# Editing a minibinder against a Fido domain-containing protein

The target was a Fido domain-containing protein from Lactiplantibacillus fabifermentans, possibly just one domain of it. The site was mostly helical, with hydrophobic side chains lying among charged and polar ones, and the binder was an 88-residue minibinder.

Target sequence: MTVYLDAVQLQAMNKQLLAGTGERSFVRNSAGLDSIENLPKQRFFGTEAYPSLPAKLGITYIKLINLHCFEDANKRTAALALAMLADLNGWVLTYSNEELADLTIKVAALNDAQLDYDALYLAIENHLQPR

Starting binder: DDDEELGSVEADGFRLTLYRSVEAPTFLIVRATLADDPDGEPVVTLAPFNTPDPGRLPFRLVYQAPGVSDDDLARIRELAEELADEYR

A model of the two together, with the target as the first chain:
């Protein structure tokens, strides 16, 4: 059974990322955050929209970067959430901190038409190691 | 309001404080400050893991200040796991 992160857990991650900075965590788009919580679970006519673990992780990660649900630290929240989702499902995300930061910046720089979702899911899959 | 402080340890020039997130109580957080400036800004933050799961995961790095060496970070991670074990 797949383990997911809910909106409250995502907010807690954002808060922790900002705690050392003195900046306050703030949700600017709560509807977007609720959408992200539900997106990896989405079904059409009984068929999962994101059937593989890499796809579930990838779509959550992409949307955390791009929907700007938080006032600050959206990219860092997305990176932490990606690693946490892998961990909660029995996998280790094998990107170094620098590689993950670089990937996050690259995803943030691409609009929807430029982003190759399947290539990203494959890249994530290639950086998952079973525990 | 404020995350729940569970405990602290002071070692190797750092003070580590363990918190339980008020928003997501399954999350534990460790903040390390300099031992001679314990009210100062954290120099390392480690966060968050689900503590009730028998397959619990190591803390993930959230923040490392530029002056903290990788050797210091490795020591801080070890101390954080020991501290957290008392409260898991």
């Amino acid at each position: 059974m797949t383990v997911y992160l809910d909106a409250v857990q995502l907010q807690a991650m954002n808060k922790q990322l900002l705690a050392g900075t003195g900046e306050r965590s703030f949700v600017r788009n709560s509807a977007g955050l609720d959408s992200i919580e539900n997106l990896p679970k989405q079904r059409f006519f009984g068929t999962e929209a994101y059937p593989s673990l890499p796809a579930k992780l990838g779509i959550t990660y992409i949307k955390l970067i791009n929907l700007h649900c938080f006032e600050d630290a959206n990219k860092r929240t997305a990176a932490l959430a990606l690693a946490m989702l892998a961990d909660l499902n029995g996998w280790v995300l094998t990107y170094s901190n620098e590689e993950l930061a670089d990937l996050t910046i690259k995803v943030a720089a691409l609009n929807d038409a430029q982003l190759d979702y399947d290539a990203l899911y494959l890249a994530i899959e290639n950086h998952l190691q079973p525990r | 309001d404020d995350d729940e402080e569970l405990g602290s340890v002071e070692a190797d020039g750092f003070r580590l404080t363990l918190y339980r997130s008020v928003e997501a109580p399954t999350f534990l957080i460790v903040r390390a400050t300099l031992a001679d400036d314990p009210d100062g800004e954290p120099v390392v933050t480690l966060a968050p893991f689900n503590t009730p799961d028998p397959g619990r995961l190591p803390f993930r790095l959230v923040y490392q200040a530029p002056g903290v060496s990788d050797d210091d970070l490795a020591r801080i991670r070890e101390l954080a796991e020991e501290l957290a074990d008392e409260y898991r």

All structures and binding outcomes here were computer predictions, with nothing measured in a lab.

In the starting model, the binder's Asp3 and Glu23 formed salt bridges with target Lys15, while its Phe27, Ile29 and Arg31 lay along the same target helix. On a second helical stretch, binder Phe49 met target Met84, and binder Arg60 paired with target Asp87. Each variant was built on the current lead, meaning the best design so far, and compared with it. All edits were to the binder.

## Glutamate in place of Asp3, glycine in place of Leu61

For this variant, binding to the target probably deteriorated. Asp3 had bonded to target Lys15 and Gln16, while Leu61 only grazed target Asn97. The variant could not be placed reliably, so its contacts were unknown. Glutamate may have put the charge too far out, or glycine may have loosened a strand.

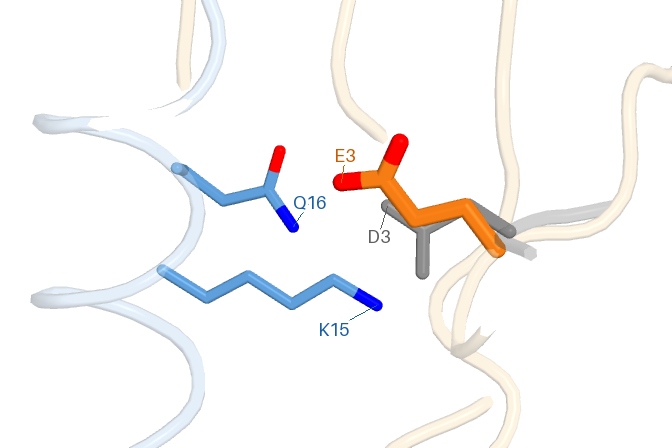
Glutamate in place of Asp3, overlaid on the lead's pose, with the old side chain gray, the new one orange and target Lys15 and Gln16 blue. Each close-up shows one of several predicted models, with close polar atoms joined by dashes; the description keeps to bonds found in a majority of the models.

## Phenylalanine in place of Ser21, tryptophan in place of Arg60

The binder's predicted hold on the target was weaker. Ser21 had brushed target Ala12, and Arg60 had rested on target Ala83 while pairing with Asp87. No dependable pose emerged, but tryptophan cannot form that salt bridge, which was one plausible cost.

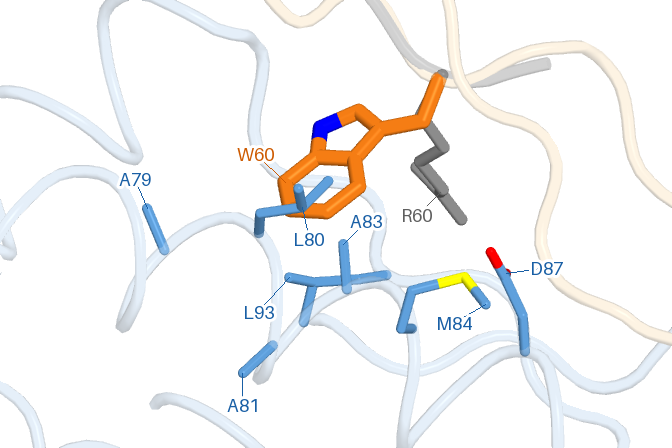
Tryptophan in place of Arg60, overlaid near target Ala83, Met84 and Asp87.

## Lysine in place of Arg31, glutamine in place of Asn50

This variant was expected to lose affinity. Arg31 had hydrogen-bonded to target Gln16, and Asn50 had only just reached target Leu88. Lysine keeps the charge but lacks arginine's reach and flat array of hydrogen-bond donors. That may have mattered, though the new pose was too uncertain to tell.

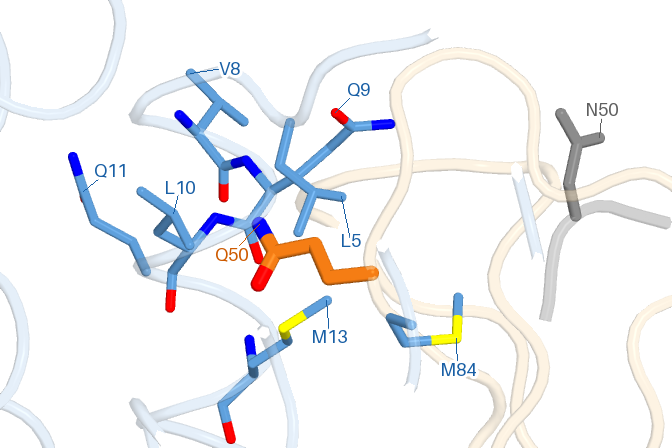
Glutamine in place of Asn50, overlaid near target Leu5, Gln9 and Met84.

## Tyrosines in place of Ile29 and Arg31

Predicted binding deteriorated here. Both original residues had engaged target Gln16, Ile29 through packing and Arg31 through a hydrogen bond. Two rings on the same face of a strand might have crowded that glutamine, but their placement was unresolved.

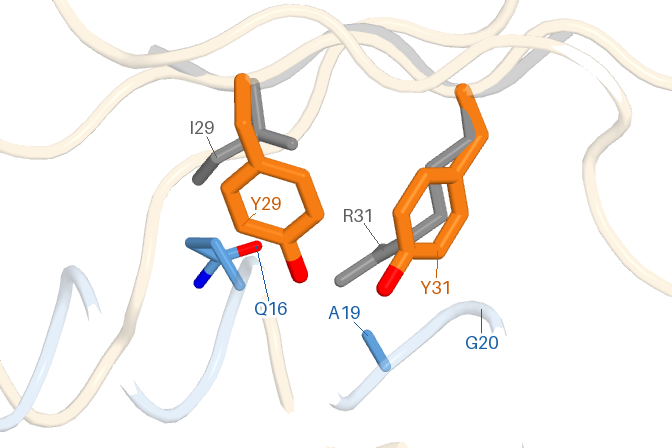
Tyrosines in place of Ile29 and Arg31, overlaid near target Gln16, Ala19 and Gly20.

## Alanine in place of Ser21, proline in place of Val62

In this variant, the modelled hold was weaker, with no trustworthy pose. Ser21 had made little contact, whereas Val62 had sat against target Leu17. Proline lacks a backbone amide hydrogen and fits poorly in most strands, making it the likelier culprit.

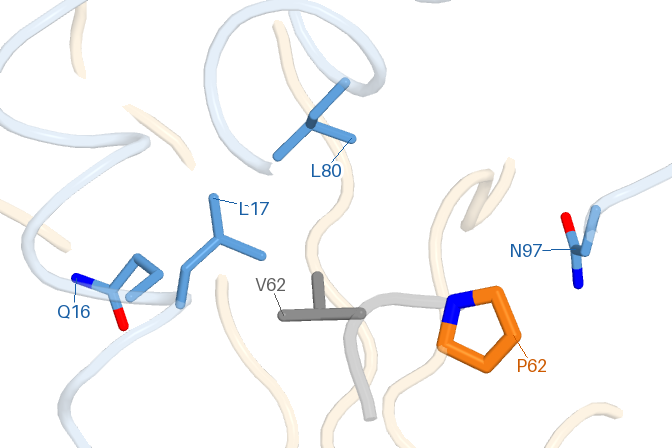
Proline in place of Val62, overlaid near target Gln16, Leu17 and Leu80.

## Phenylalanine, leucine, methionine and tryptophan in place of Ser21, Arg31, Phe49 and Arg60

The variant was predicted to lose affinity. The edits removed the arginines that bonded to target Gln16 and Asp87, along with the ring lying on target Met84. Added hydrophobic surface apparently did not compensate, although the new contacts could not be established.

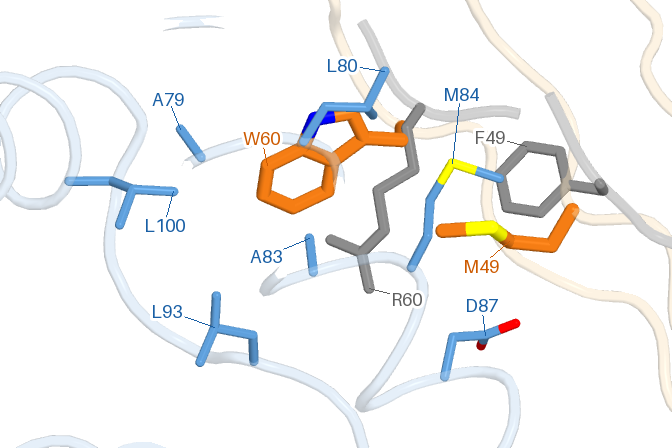
Tryptophan in place of Arg60 and methionine in place of Phe49, with target Leu80, Met84 and Asp87.

## Asparagine, glycine, arginine and tryptophan in place of Asp3, Ala24, Glu41 and Leu57

With these loop edits, computed binding worsened. Asparagine lacked the charge that Asp3 had offered target Lys15. Ala24 had touched target Gln9, Glu41 had skimmed target Gly20, and Leu57 had leaned on target Asp87 and Arg131. With the pose in doubt, no single cause could be identified.

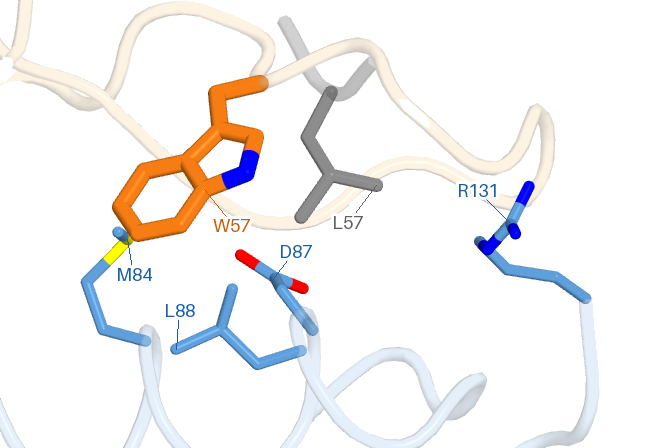
Tryptophan in place of Leu57, overlaid near target Asp87, Leu88 and Arg131.

## Leucine in place of Phe27, tyrosine in place of Arg60

The binder's expected grip was weaker, and its orientation unclear. Phe27 had spanned target Gln9, Ala12 and Met13. Leucine offered less surface, and tyrosine had no positive charge for target Asp87, so either edit could have contributed.

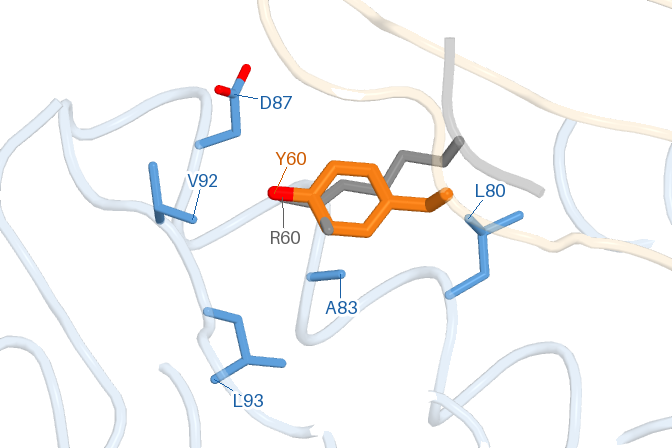
Tyrosine in place of Arg60, with target Leu80, Ala83 and Asp87.

## Serines in place of Thr26 and Arg60

This variant lost predicted affinity and had no convincing pose. Thr26 had hardly met target Gln9, so suspicion fell on position 60. Both small and bulky replacements there had now accompanied losses, suggesting that the salt bridge to target Asp87 mattered.

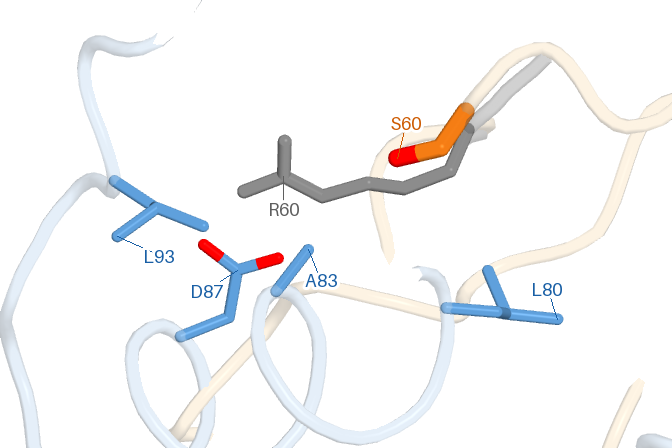
Serine in place of Arg60, overlaid near target Ala83 and Asp87.

## Alanine in place of Arg31, isoleucine in place of Leu57

Binding was predicted to deteriorate for this pair. Alanine could not keep the side-chain hydrogen bond to target Gln16, and isoleucine, which branches nearer the backbone, may have fitted less well against target Asp87 and Arg131. The modelled complex was too uncertain to check.

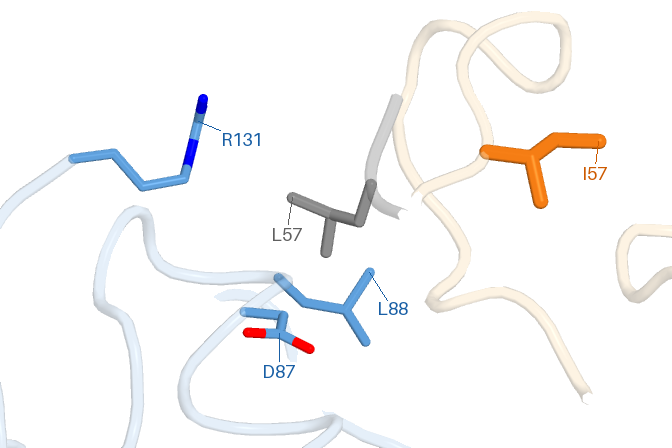
Isoleucine in place of Leu57, overlaid near target Asp87, Leu88 and Arg131.

## Glutamine, leucine, asparagine and serine in place of Asp3, Thr26, Ile29 and Leu61

The computed hold was weaker, without a well-defined pose. Thr26 and Leu61 had been marginal to the interface. The more evident costs, by inference, were neutralizing a partner of target Lys15 and removing the isoleucine that packed against target Gln16.

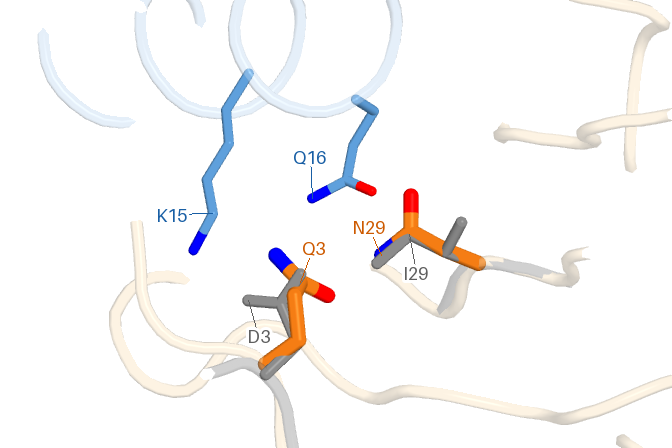
Glutamine in place of Asp3 and asparagine in place of Ile29, overlaid near target Lys15 and Gln16.

## Histidine in place of Asp3, tyrosine in place of Ser21

This variant was expected to lose affinity, so the starting design remained the current lead. Histidine removed a negative charge beside target Lys15, and tyrosine added bulk where serine had grazed target Ala12. Either might have hurt, but neither ring could be located with confidence.

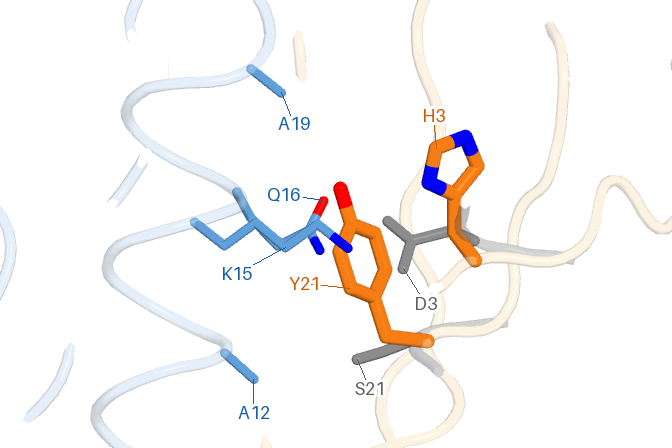
Tyrosine in place of Ser21 and histidine in place of Asp3, overlaid near target Ala12, Lys15 and Gln16.

## Aspartate in place of Glu23, alanine in place of Pro48

For this variant, predicted binding improved greatly, and it became the current lead. Asp23 kept the salt bridge to target Lys15 without glutamate's packing against it. Pro48 had rested on target Leu80, whereas Ala48 only brushed target Met84.

Elsewhere, binder Phe49 gained contacts with target Leu5, Gln9 and Met13. Binder Asp1 lost its backbone hydrogen bond to target Lys15, and binder Phe27 left target Gln9. Removing the rigid proline may have let the neighboring Phe49 settle more fully onto the target, though neither edit was tested alone.

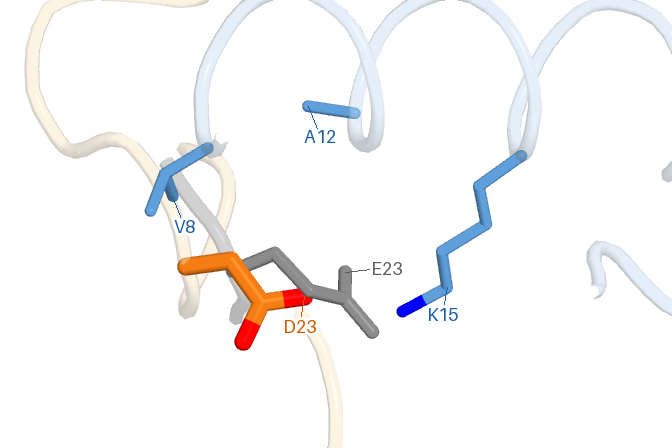
Aspartate in place of Glu23, with target Val8, Ala12 and Lys15.

## Serine in place of Arg31, aspartate in place of Val62

The modelled hold was far weaker, and no reliable pose remained. Val62 had packed against target Gln16 and Leu17, and burying a carboxylate beside leucine would probably be costly. Serine was also likely too short to preserve Arg31's hydrogen bond to target Gln16.

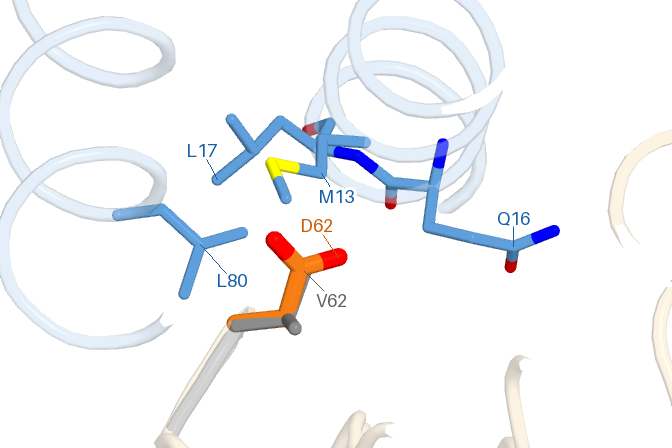
Aspartate in place of Val62, overlaid near target Gln16, Leu17 and Leu80.

## Glutamate in place of Asp12, alanine in place of Val44

This variant was predicted to gain affinity, and both edits were carried forward. Neither position touched the target consistently, before or after. Binder Pro58 picked up target Asp87, while binder Leu57 let go of target Asp87 and Leu88. The contacts did not explain the gain, which may have been indirect.

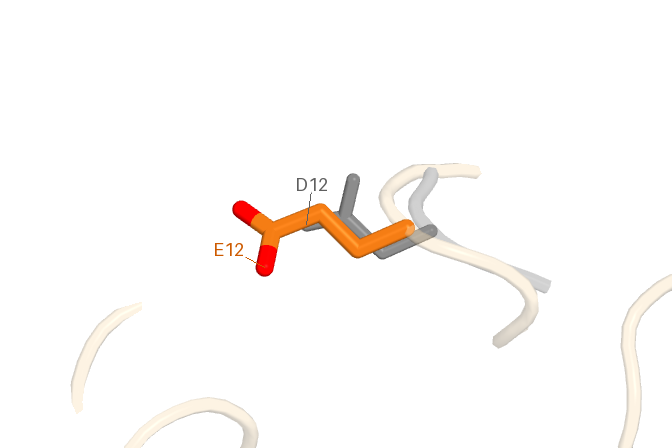
Glutamate in place of Asp12, with no target residue near enough to draw.

## Leucine in place of Phe27, tyrosine in place of Pro58

Predicted binding stayed about the same, so the current lead was kept. Phe27 had covered target Ala12, Met13, Gln16 and Met84, of which leucine retained only Ala12. Tyr58 kept target Asp87 and added Val92, binder Thr26 hydrogen-bonded to target Gln9, and binder Arg60 reached target Leu80. Gains and losses may have cancelled, or simply mattered little.

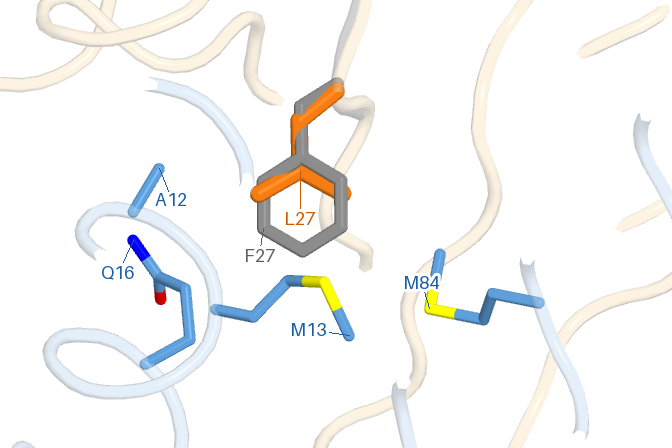
Leucine in place of Phe27, with target Ala12, Met13, Gln16 and Met84.

## Serine, aspartate, leucine and serine in place of Asp1, Ser21, Phe27 and Gly67

The binder's predicted hold was stronger, and all four edits entered the current lead. Where Ser21 had merely grazed target Ala12, Asp21 formed a salt bridge with target Lys15 and a hydrogen bond to target Gln16. Leu27 again kept only target Ala12, neither new serine made a steady contact, and binder Val62 lost its packing against target Gln16. The new carboxylate was the most plausible source of the gain, although it was not isolated.

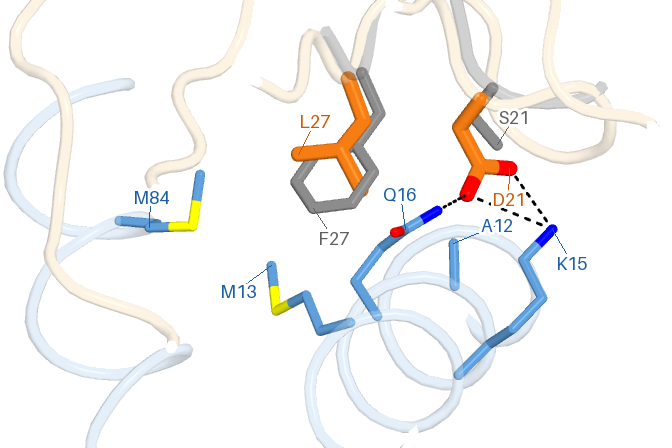
Leucine in place of Phe27 and aspartate in place of Ser21, with target Ala12, Lys15 and Gln16.

## Serine, proline, methionine and leucine in place of Asp21, Phe49, Leu61 and Val62

This variant was expected to lose a great deal of affinity, and its placement was unresolved. It gave up the aspartate bonded to target Lys15 and Gln16, plus the ring that touched target Leu5, Gln9, Met13, Met84 and Leu88. Proline may also have distorted the strand. Any effect of the milder edits, at marginal Leu61 and at Val62 against target Leu17, could not be separated out.

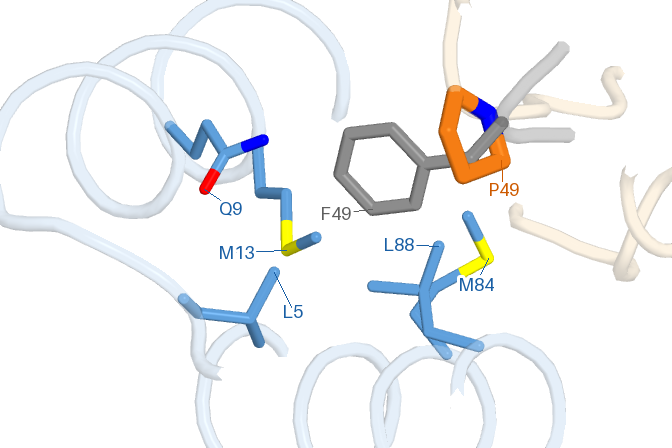
Proline in place of Phe49, with target Leu5, Gln9, Met13, Met84 and Leu88.

## Isoleucines in place of Val22 and Leu27, proline in place of Ala47, methionine in place of Arg60

Computed binding deteriorated sharply. Ile22, like valine, only skimmed target Lys15, and Ile27 traded packing on target Ala12 for glancing contacts. Ala47 had brushed target Met84, whereas Pro47 lay against target Leu80. Met60 kept target Ala83 and Met84 and added Leu80, but lost the salt bridge to Asp87.

Binder Thr26, Asp53 and Val62 also gained contacts, with target Gln9, Arg131 and Leu80 respectively. These additions apparently could not offset the missing charge pair, the looser fit at position 27 or possible strain from proline in a strand.

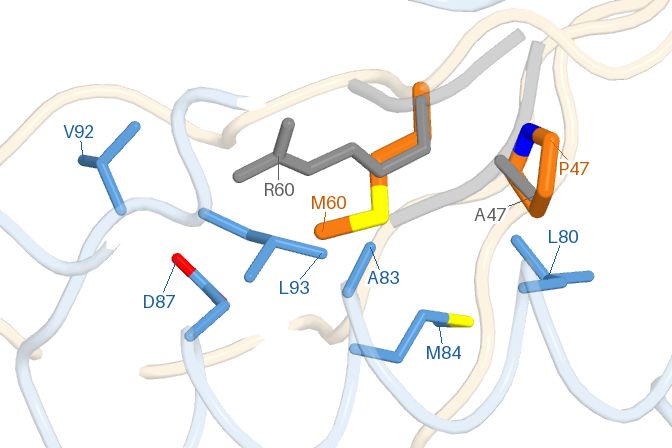
Methionine in place of Arg60 and proline in place of Ala47, with target Leu80, Ala83, Met84 and Asp87.

## The best design and what this target wanted

The best design combined Asp23 and Ala48, then Glu12 and Ala44, then Ser1, Asp21, Leu27 and Ser67. It was predicted to bind far better than the start, with a confidently modelled interface.

Final binder: SDDEELGSVEAEGFRLTLYRDVDAPTLLIVRATLADDPDGEPVATLAAFNTPDPGRLPFRLVYQAPSVSDDDLARIRELAEELADEYR

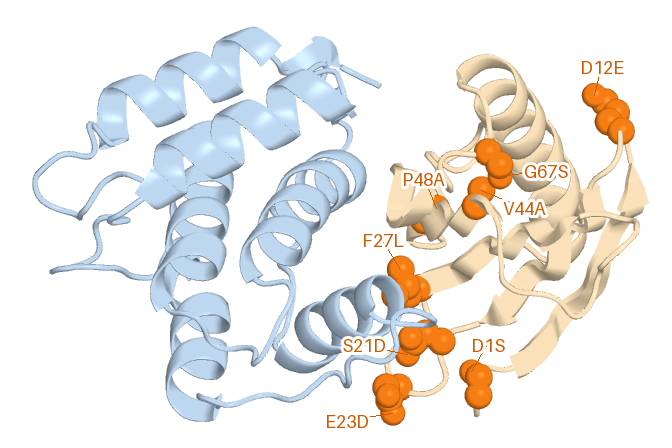
The final complex, with the target pale blue, the binder pale orange and side chains that differ from the start as orange spheres.

The predictions favored short acidic side chains around target Lys15. Binder Asp3, Asp21 and Asp23 all paired with it, and the first two also hydrogen-bonded to target Gln16, which binder Ile29 and Arg31 engaged as well. Elsewhere they favored arginine at binder position 60 for target Asp87, accompanied in the final model by a salt bridge from binder Asp53 to target Arg131.

For hydrophobic packing, they favored the binder's aromatic Phe49 against target Leu5, Met13, Met84 and Leu88, with alanine preceding it, and the compact Val62 against target Leu17. Binder position 27 accommodated phenylalanine or leucine.

The changes to avoid, on these predictions, were removing those charged partners, introducing proline into the contacting strands and putting a charge against target Leu17. Every variant that replaced binder Asp3, Arg31, Phe49, Arg60 or Val62 fared worse, although edits always came in groups, so each position's share remained an inference.